The target was a STAS/SEC14 domain-containing protein from the Flavobacteriaceae, and the binder was a nanobody. The site was a patch where helices, strands and loops met, with both nonpolar and charged side chains on offer.

Target sequence: MFQSLKNSPFYKEAFNQLSYSFGTFYLFPGFVVAEINEGVVFSWEDHGKTVTEDIGNLYDENGEGLIYITNRVHNYSVNPIGWLQFYKSKYKLKAYVIVTYSKKGYSNTLLEKLFMSANIYRFTALEKAIEWAKKECLVSTSN

Starting nanobody: EVQLVESGGGVVQPGGSLRLSCVASRIDYRLKSMAWYRQTPGNQRDWLATISRKGYTNYADSVKGRFTVSRDNAKNTVYLQMNSLRPEDTALYYCRDIVKAYWGQGTLVTVSS

Folding the sequences together gives this model.
Amino acid sequence: MFQSLKNSPFYKEAFNQLSYSFGTFYLFPGFVVAEINEGVVFSWEDHGKTVTEDIGNLYDENGEGLIYITNRVHNYSVNPIGWLQFYKSKYKLKAYVIVTYSKKGYSNTLLEKLFMSANIYRFTALEKAIEWAKKECLVSTSN
Amino acid sequence: EVQLVESGGGVVQPGGSLRLSCVASRIDYRLKSMAWYRQTPGNQRDWLATISRKGYTNYADSVKGRFTVSRDNAKNTVYLQMNSLRPEDTALYYCRDIVKAYWGQGTLVTVSS
Repeated sequence: MFQSLKNSPFYKEAFNQLSYSFGTFYLFPGFVVAEINEGVVFSWEDHGKTVTEDIGNLYDENGEGLIYITNRVHNYSVNPIGWLQFYKSKYKLKAYVIVTYSKKGYSNTLLEKLFMSANIYRFTALEKAIEWAKKECLVSTSN
Repeated sequence: EVQLVESGGGVVQPGGSLRLSCVASRIDYRLKSMAWYRQTPGNQRDWLATISRKGYTNYADSVKGRFTVSRDNAKNTVYLQMNSLRPEDTALYYCRDIVKAYWGQGTLVTVSS
């Protein structure tokens, strides 16, 4: 049973991978899977701004059509004010998807929800989150 | 609504070459950053190559050196040049926008010995 994207059958579908000292981001058509390292305190200034700019350039997109999946295989926290800076910088998300494997992992997300303007979805299995994201990308073209 | 139309597939012997084309169904739609995928029956679609609007490219290891993605913005077309084809390259080939999840019918490439 896999929890990390690299060990999943979906790995070959990613069209790019961005690796930083603090985490890895796997880029798929229509969605991103992020895996942040253990113990990181993720902030806009130290992490988010650079990642957001890099991803935006690769997709040629401000995030409006993109689903962001945070695959919390490691326990880390997010400075939730960073989402205000994200939106102030004119970035958007179609959806924010949280995959957690423990109560602590889920608890680390609670304050982000207060600042997130996109719909938030939670899964406890990476494969289900990815299957959901693929379906959501397809239905965006219907009446 | 924008649909993508792939063409250029066919039957070729091992070692042969094919050039696939990708266009939009609407003449007023400009192709953005695009990717090529392929699929065999019963399997997920595998990523092959990506080309940004500015022309930056990236390739899957399985096709590096054999496949080249390119674009002609004046013709609003993206291409996949496939050289040194192998039987395992037999598949249905798709182009797509890397943000919007539109899948066309694809174009069939058959590499027969």

Residues are numbered sequentially along each chain, not by an antibody scheme. All structures and effects here were computed, with each verdict resting on a predicted interface rather than an assay.

In the starting model, the nanobody's CDR3 lay across the target's Phe15, Pro29, Gly30 and Tyr59 and reached the helical residues Cys137 and Leu138. Arg53 in CDR2 formed a salt bridge with the target's Asp60, while framework residues met the stretch around the target's Lys12. Each round made one replacement in the parent, the best design up to that point, and was judged against it.

The first round changed arginine 96 to tyrosine, at the base of CDR3, and the modelled interface deteriorated. Arg96 had rested against the target's Pro29, but with tyrosine the complex could not be placed reliably. An aromatic ring often sits well on proline, yet here it may have been too rigid to follow the path of the flexible arginine. Without a dependable structure that remained a guess, and Arg96 stayed.

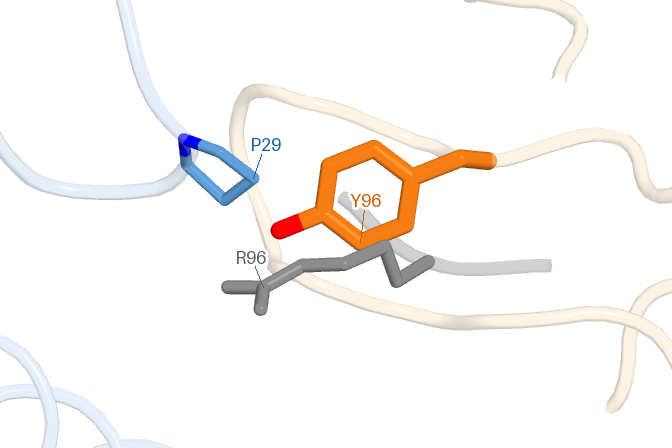
Arginine 96 to tyrosine beside the target's Pro29, with the old side chain in gray, the new one in orange and target residues in blue. Dashes in these pictures mark polar contacts in a single prediction; a bond that most other predictions lack is treated as absent in the text.

Serine 33 to tryptophan, in CDR1, was predicted to diminish binding. The small serine had only grazed the target's Leu58, Tyr59 and Asp60, and the tryptophan variant gave no trustworthy arrangement of the two proteins. Light contact can look like spare room, but the gap was probably too shallow for so large a ring. The parent was kept.

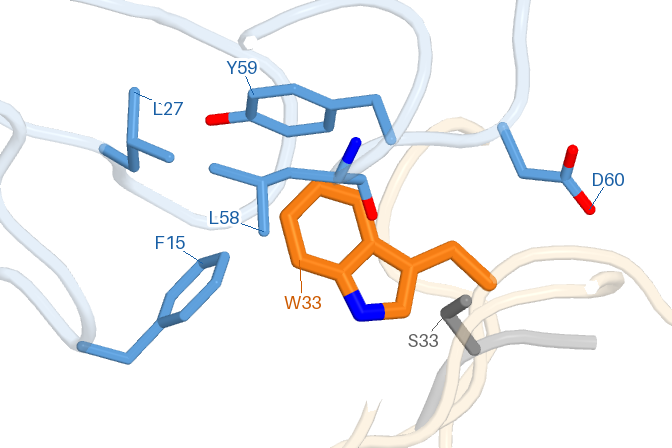
Serine 33 to tryptophan, with the target's Phe15, Leu27, Leu58, Tyr59 and Asp60.

With valine 99 to asparagine, in CDR3, predicted affinity stayed about level. Valine had packed against the target's Tyr59, Glu61, Gly65 and Leu66. Asparagine held on to Tyr59 and Glu61 and added a hydrogen bond to the Tyr59 backbone, but let go of Gly65 and Leu66. Nearby, the binder's Ser33 gained hydrogen bonding to the target's Asp60, while Arg53 lost its salt bridge to that residue. The gains and losses seemed to cancel, and the replacement was not adopted.

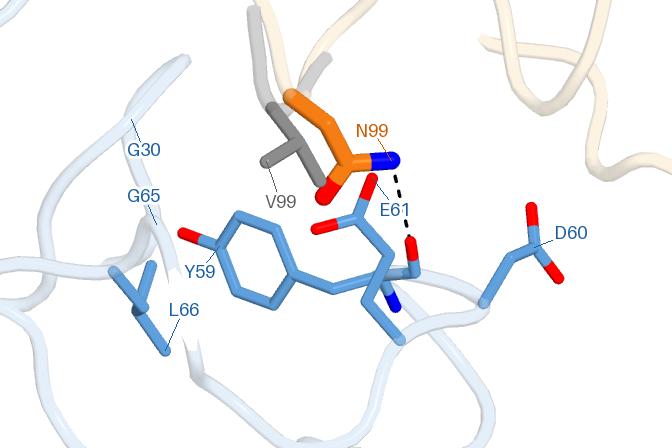
Valine 99 to asparagine among the target's Tyr59, Asp60, Glu61, Gly65 and Leu66.

The next round took tyrosine 102 to phenylalanine, at the end of CDR3, and left the modelled interface essentially as good as before. The tyrosine had leaned on the target's Thr141, and without its hydroxyl the ring met Val139 instead. Neither the hydroxyl nor the exact partner near the target's C-terminus appeared to matter much. Tyr102 remained.

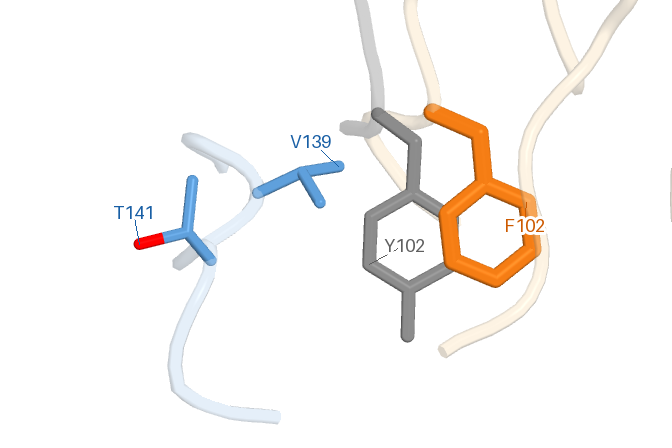
Tyrosine 102 to phenylalanine near the target's Val139 and Thr141.

Predicted affinity decreased when the replacement was isoleucine 98 to serine, also in CDR3. The isoleucine side chain had packed against the target's Phe15 and Tyr59, while its backbone made a hydrogen bond to the backbone of Gly30. The serine variant had no reliable docked structure. A small polar group would offer little to those aromatic rings, so the loss of nonpolar packing was a likely cause. The parent again stood.

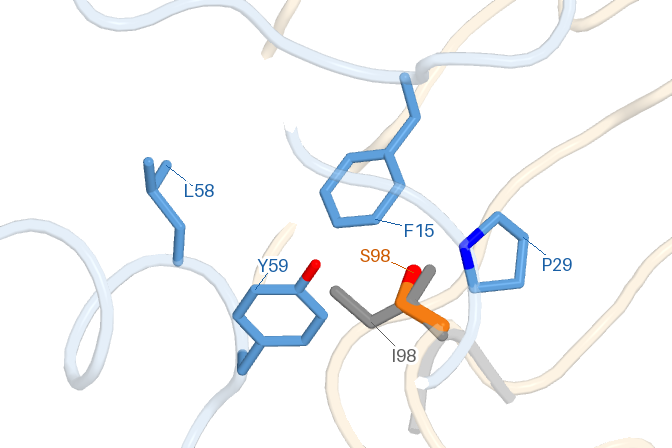
Isoleucine 98 to serine, with the target's Phe15, Pro29, Leu58 and Tyr59.

Valine 99 to methionine made no appreciable difference to predicted binding. The longer, more flexible side chain touched the same target residues as valine: Tyr59, Glu61, Gly65 and Leu66. There was evidently room for the extra length, but it found no new partner, and valine was retained.

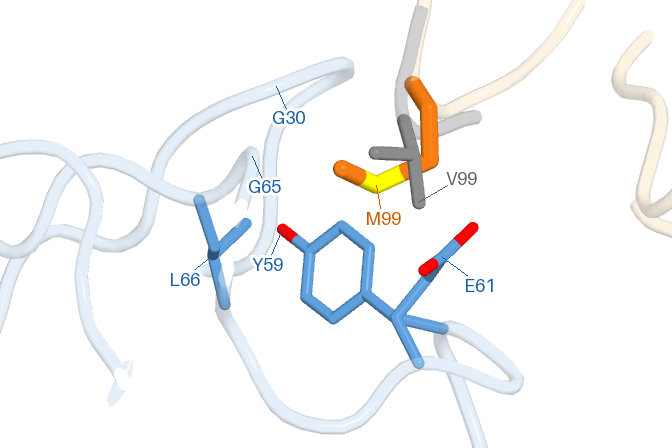
Valine 99 to methionine against the target's Tyr59, Glu61, Gly65 and Leu66.

At the same position, valine 99 to aspartate also left predicted affinity roughly unchanged. Aspartate gave up the target's Gly65 and Leu66 and put a negative charge close to the acidic Asp60 and Glu61, and the binder's Ile98 lost contact with Tyr59. In return, both Asp99 and the binder's Ser33 hydrogen-bonded to Asp60, and the binder's Lys32 packed on Asp60 and formed a salt bridge with Glu61. These polar contacts may have offset the repulsion. Position 99 had now tolerated nonpolar, polar and charged side chains without benefit, so the starting design was still the parent.

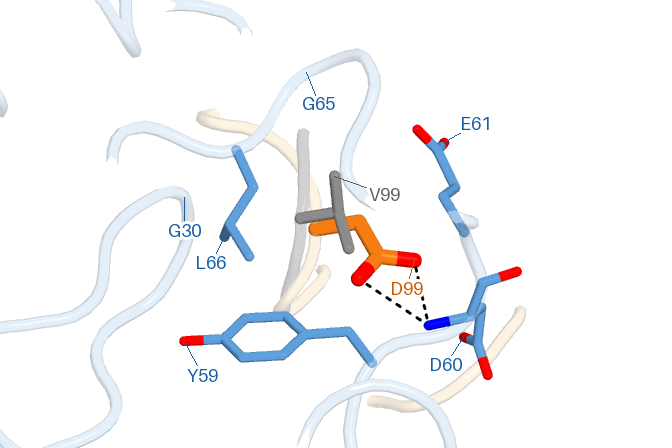
Valine 99 to aspartate beside the target's Tyr59, Asp60, Glu61, Gly65 and Leu66.

Threonine 50 to phenylalanine, in CDR2, was predicted to boost binding. Threonine had scarcely reached the target's Phe15, whereas the new ring packed against both Phe15 and Leu58, plausibly filling a nonpolar gap between strand and helix.

The surrounding contacts shifted too. The binder's Tyr56 settled against the target's Leu58, Ser33 hydrogen-bonded to the backbone of that leucine, and Arg53 packed on Asp60. In the framework, Tyr37 lost its hydrogen bond to the target's Glu13 backbone and its contact with Pro29, and Trp47 lost its backbone hydrogen bond to Lys12. Better packing around CDR2 apparently outweighed those losses, and the Phe50 design became the parent.

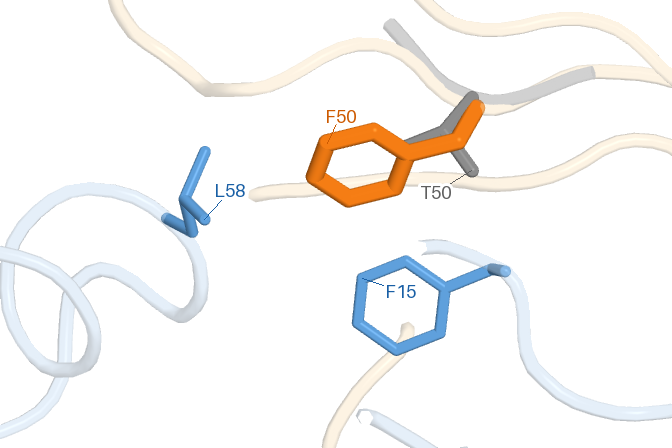
Threonine 50 to phenylalanine, with the target's Phe15 and Leu58.

Alanine 101 to leucine followed in CDR3, and the modelled interface improved. In the parent, alanine had touched only the target's Leu138. Leucine reached Pro29 and Cys137, linking a loop to the C-terminal helix with a side chain suited to their nonpolar surfaces. Elsewhere, the binder's Asn58 gained a hydrogen bond to the target's Asn16, and Val99 slipped away from Gly65. The longer reach was the likeliest source of the gain, and Leu101 was carried forward alongside Phe50.

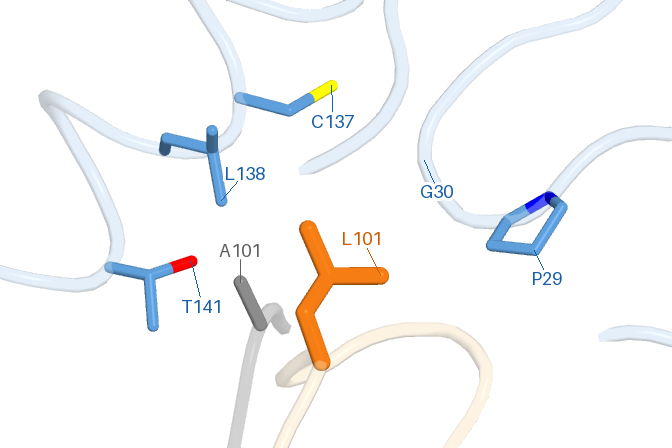
Alanine 101 to leucine among the target's Pro29, Gly30, Cys137, Leu138 and Thr141.

On that background, serine 33 to alanine increased predicted affinity. Serine had packed on the target's Tyr59 and hydrogen-bonded to the backbone of Leu58. Alanine kept the packing and gave up the bond, so the contacts alone did not explain the gain. A partly buried hydroxyl may have cost more in lost contact with water than its bond repaid. Taken with the tryptophan result, this suggested a tight spot suited to a small nonpolar group. Ala33 joined the parent.

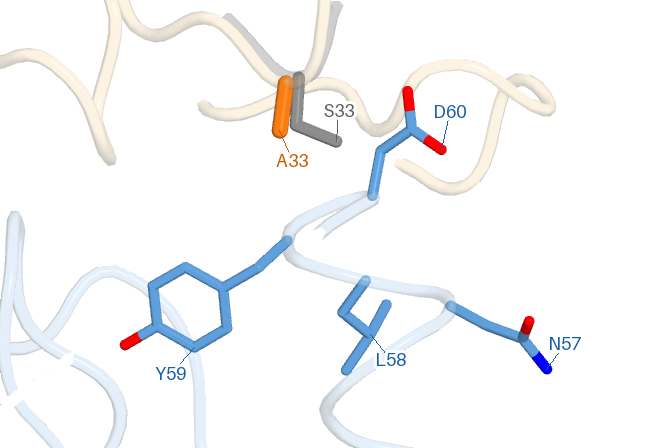
Serine 33 to alanine next to the target's Asn57, Leu58, Tyr59 and Asp60.

Leucine 101 to isoleucine made the modelled interface deteriorate sharply. In this parent, leucine lay against the target's Pro29, Cys137 and Leu138. Isoleucine kept Cys137 and picked up Thr141 but lost both Pro29 and Leu138. A new salt bridge from the binder's Lys32 to Glu61, and renewed contact between Val99 and Gly65, did not make up for it. The two isomers are the same size, so branching next to the backbone probably gave the wrong shape for this space. Leucine stayed.

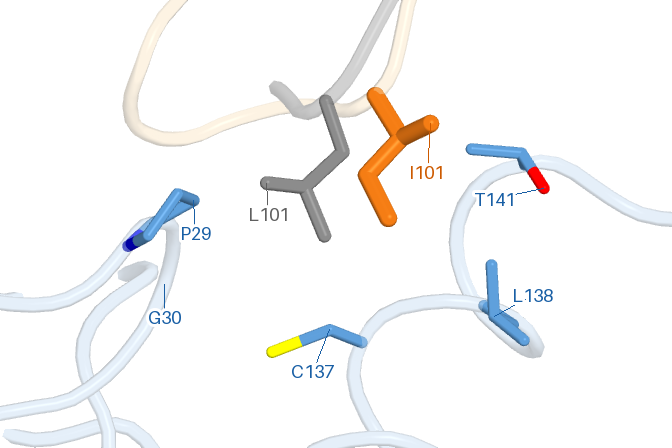
Leucine 101 to isoleucine, with the target's Pro29, Gly30, Cys137, Leu138 and Thr141.

Isoleucine 98 to asparagine brought a large decrease in predicted affinity. By now Ile98 was packing on the target's Pro29 as well as Phe15 and Tyr59, with its backbone bond to Gly30 intact. As with serine, the variant yielded no convincing complex. Asparagine is not much smaller than isoleucine, which suggested that a polar amide was poorly suited to lying among these rings. The replacement was dropped.

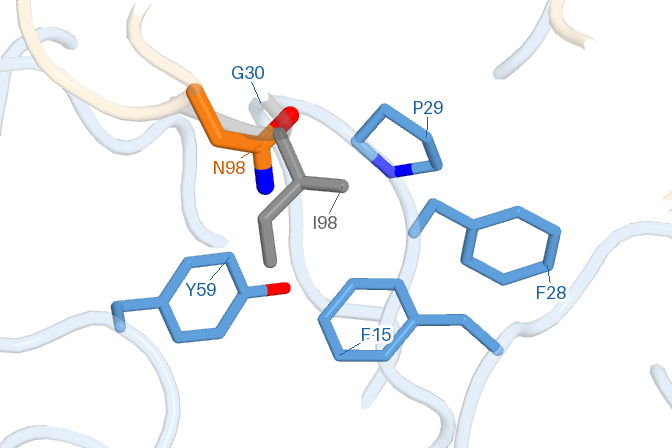
Isoleucine 98 to asparagine among the target's Phe15, Phe28, Pro29, Gly30 and Tyr59.

Another round tried leucine 101 to methionine, which was predicted to diminish binding greatly. Methionine still touched the target's Cys137 and Leu138 but missed Pro29, and the binder's Ser52 came away from the target's Leu58. Alanine, isoleucine and methionine had all failed to reach Pro29 from this position, and all fared worse than leucine. Spanning from that proline to the helix therefore seemed to count for more than hydrophobicity alone. The parent was unchanged.

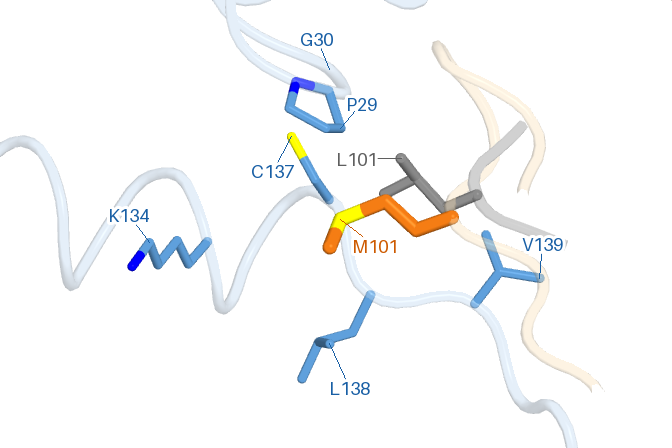
Leucine 101 to methionine near the target's Pro29, Lys134, Cys137, Leu138 and Val139.

After isoleucine 98 to threonine, the modelled interface deteriorated markedly. Threonine, branched like isoleucine but shorter and polar, kept the target's Phe15 and the backbone bond to Gly30 while losing Pro29 and Tyr59. CDR2 loosened as well, with Ser52 leaving the target's Leu58 and Tyr56 losing its hydrogen bond and packing with Asn16. The binder's Lys32 paired with Glu61 and Leu101 touched Gly30, without rescuing the design. The backbone bond was apparently insufficient without the side-chain packing around it, and Ile98 was kept.

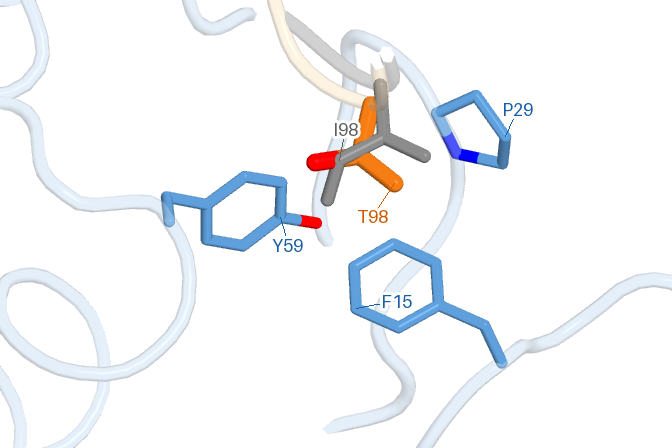
Isoleucine 98 to threonine, with the target's Phe15, Pro29 and Tyr59.

Phenylalanine 50 to valine decreased predicted affinity. Valine still met the target's Phe15 but fell short of Leu58, and the binder's Arg53 lost its packing on Asp60, although Val99 regained Gly65. Valine is close in shape to the original threonine, so nonpolar character alone did not seem enough. The advantage of the ring probably lay in reaching Phe15 and Leu58 together, and Phe50 remained.

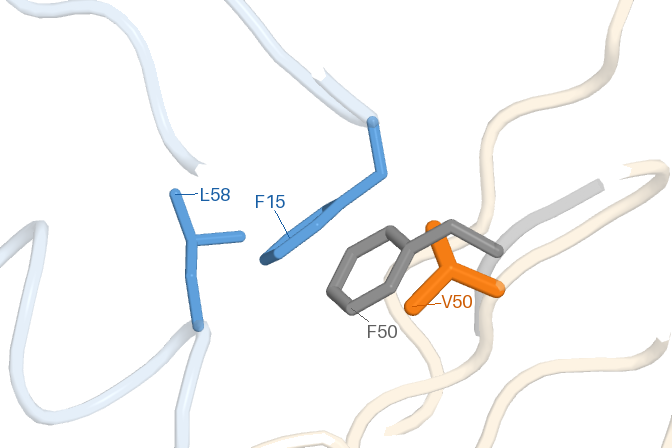
Phenylalanine 50 to valine beside the target's Phe15 and Leu58.

Isoleucine 98 to valine, the removal of a single methyl group, was predicted to diminish binding steeply. Valine preserved the contacts with the target's Phe15 and Tyr59 and the backbone bond to Gly30, but no longer reached Pro29. The binder's Leu101 also lost Leu138, while Val99 regained Gly65. Polarity could not be blamed this time, so the position appeared to need the full length of isoleucine as well as its nonpolar character. The parent was retained.

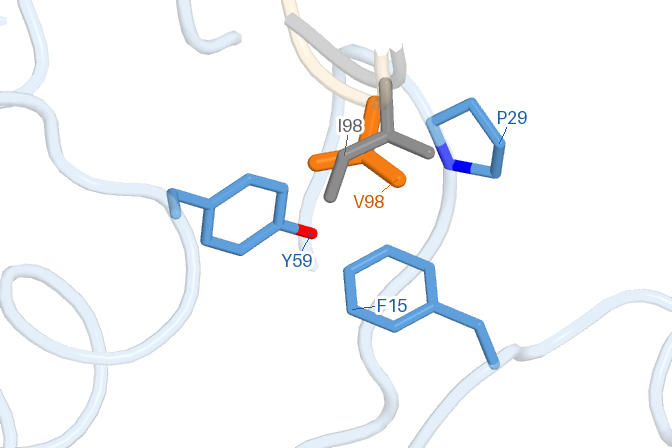
Isoleucine 98 to valine, with the target's Phe15, Pro29 and Tyr59.

The best design overall combined threonine 50 to phenylalanine, alanine 101 to leucine and serine 33 to alanine. Its interface was modelled with confidence, and its predicted binding was far better than that of the starting nanobody.

Final nanobody: EVQLVESGGGVVQPGGSLRLSCVASRIDYRLKAMAWYRQTPGNQRDWLAFISRKGYTNYADSVKGRFTVSRDNAKNTVYLQMNSLRPEDTALYYCRDIVKLYWGQGTLVTVSS

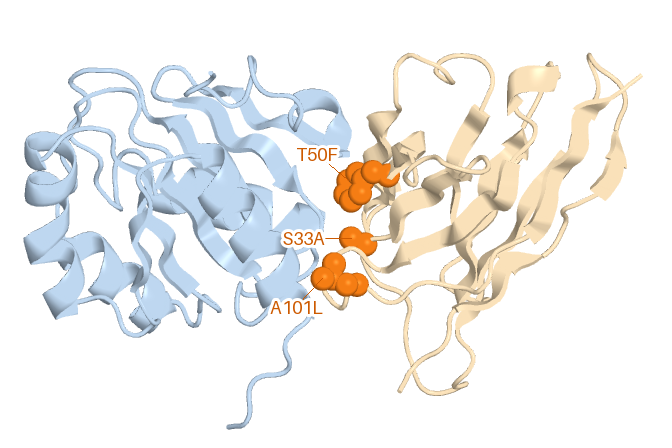
The whole final complex, with the target in pale blue, the binder in pale orange and the side chains that differ from the start as orange spheres.

For this target, the predictions favored closely fitted nonpolar side chains over the surface formed by its Phe15, Pro29, Leu58 and Tyr59 and extending to Cys137 and Leu138. On the binder, that meant isoleucine at 98 against Phe15, Pro29 and Tyr59, with its backbone bonded to Gly30, and leucine at 101 spanning from Pro29 to the helix. It also meant a ring at 50 large enough to join Phe15 with Leu58, and a small alanine at 33 against Tyr59. Around that core, the binder's Arg53 paired with the target's Asp60, and its Tyr56 and Asn58 hydrogen-bonded to Asn16, though these positions were never varied. Positions 99 and 102 were tolerant in the starting background but offered no gain.

The predictions disfavored shorter or polar residues at 98, other shapes at 101, small side chains at 50, tryptophan at 33 and tyrosine in place of Arg96. An extra hydrogen bond or salt bridge near the target's Asp60 and Glu61 never came with an improvement, so the models favored preserving the nonpolar fit over adding polar contacts at that edge.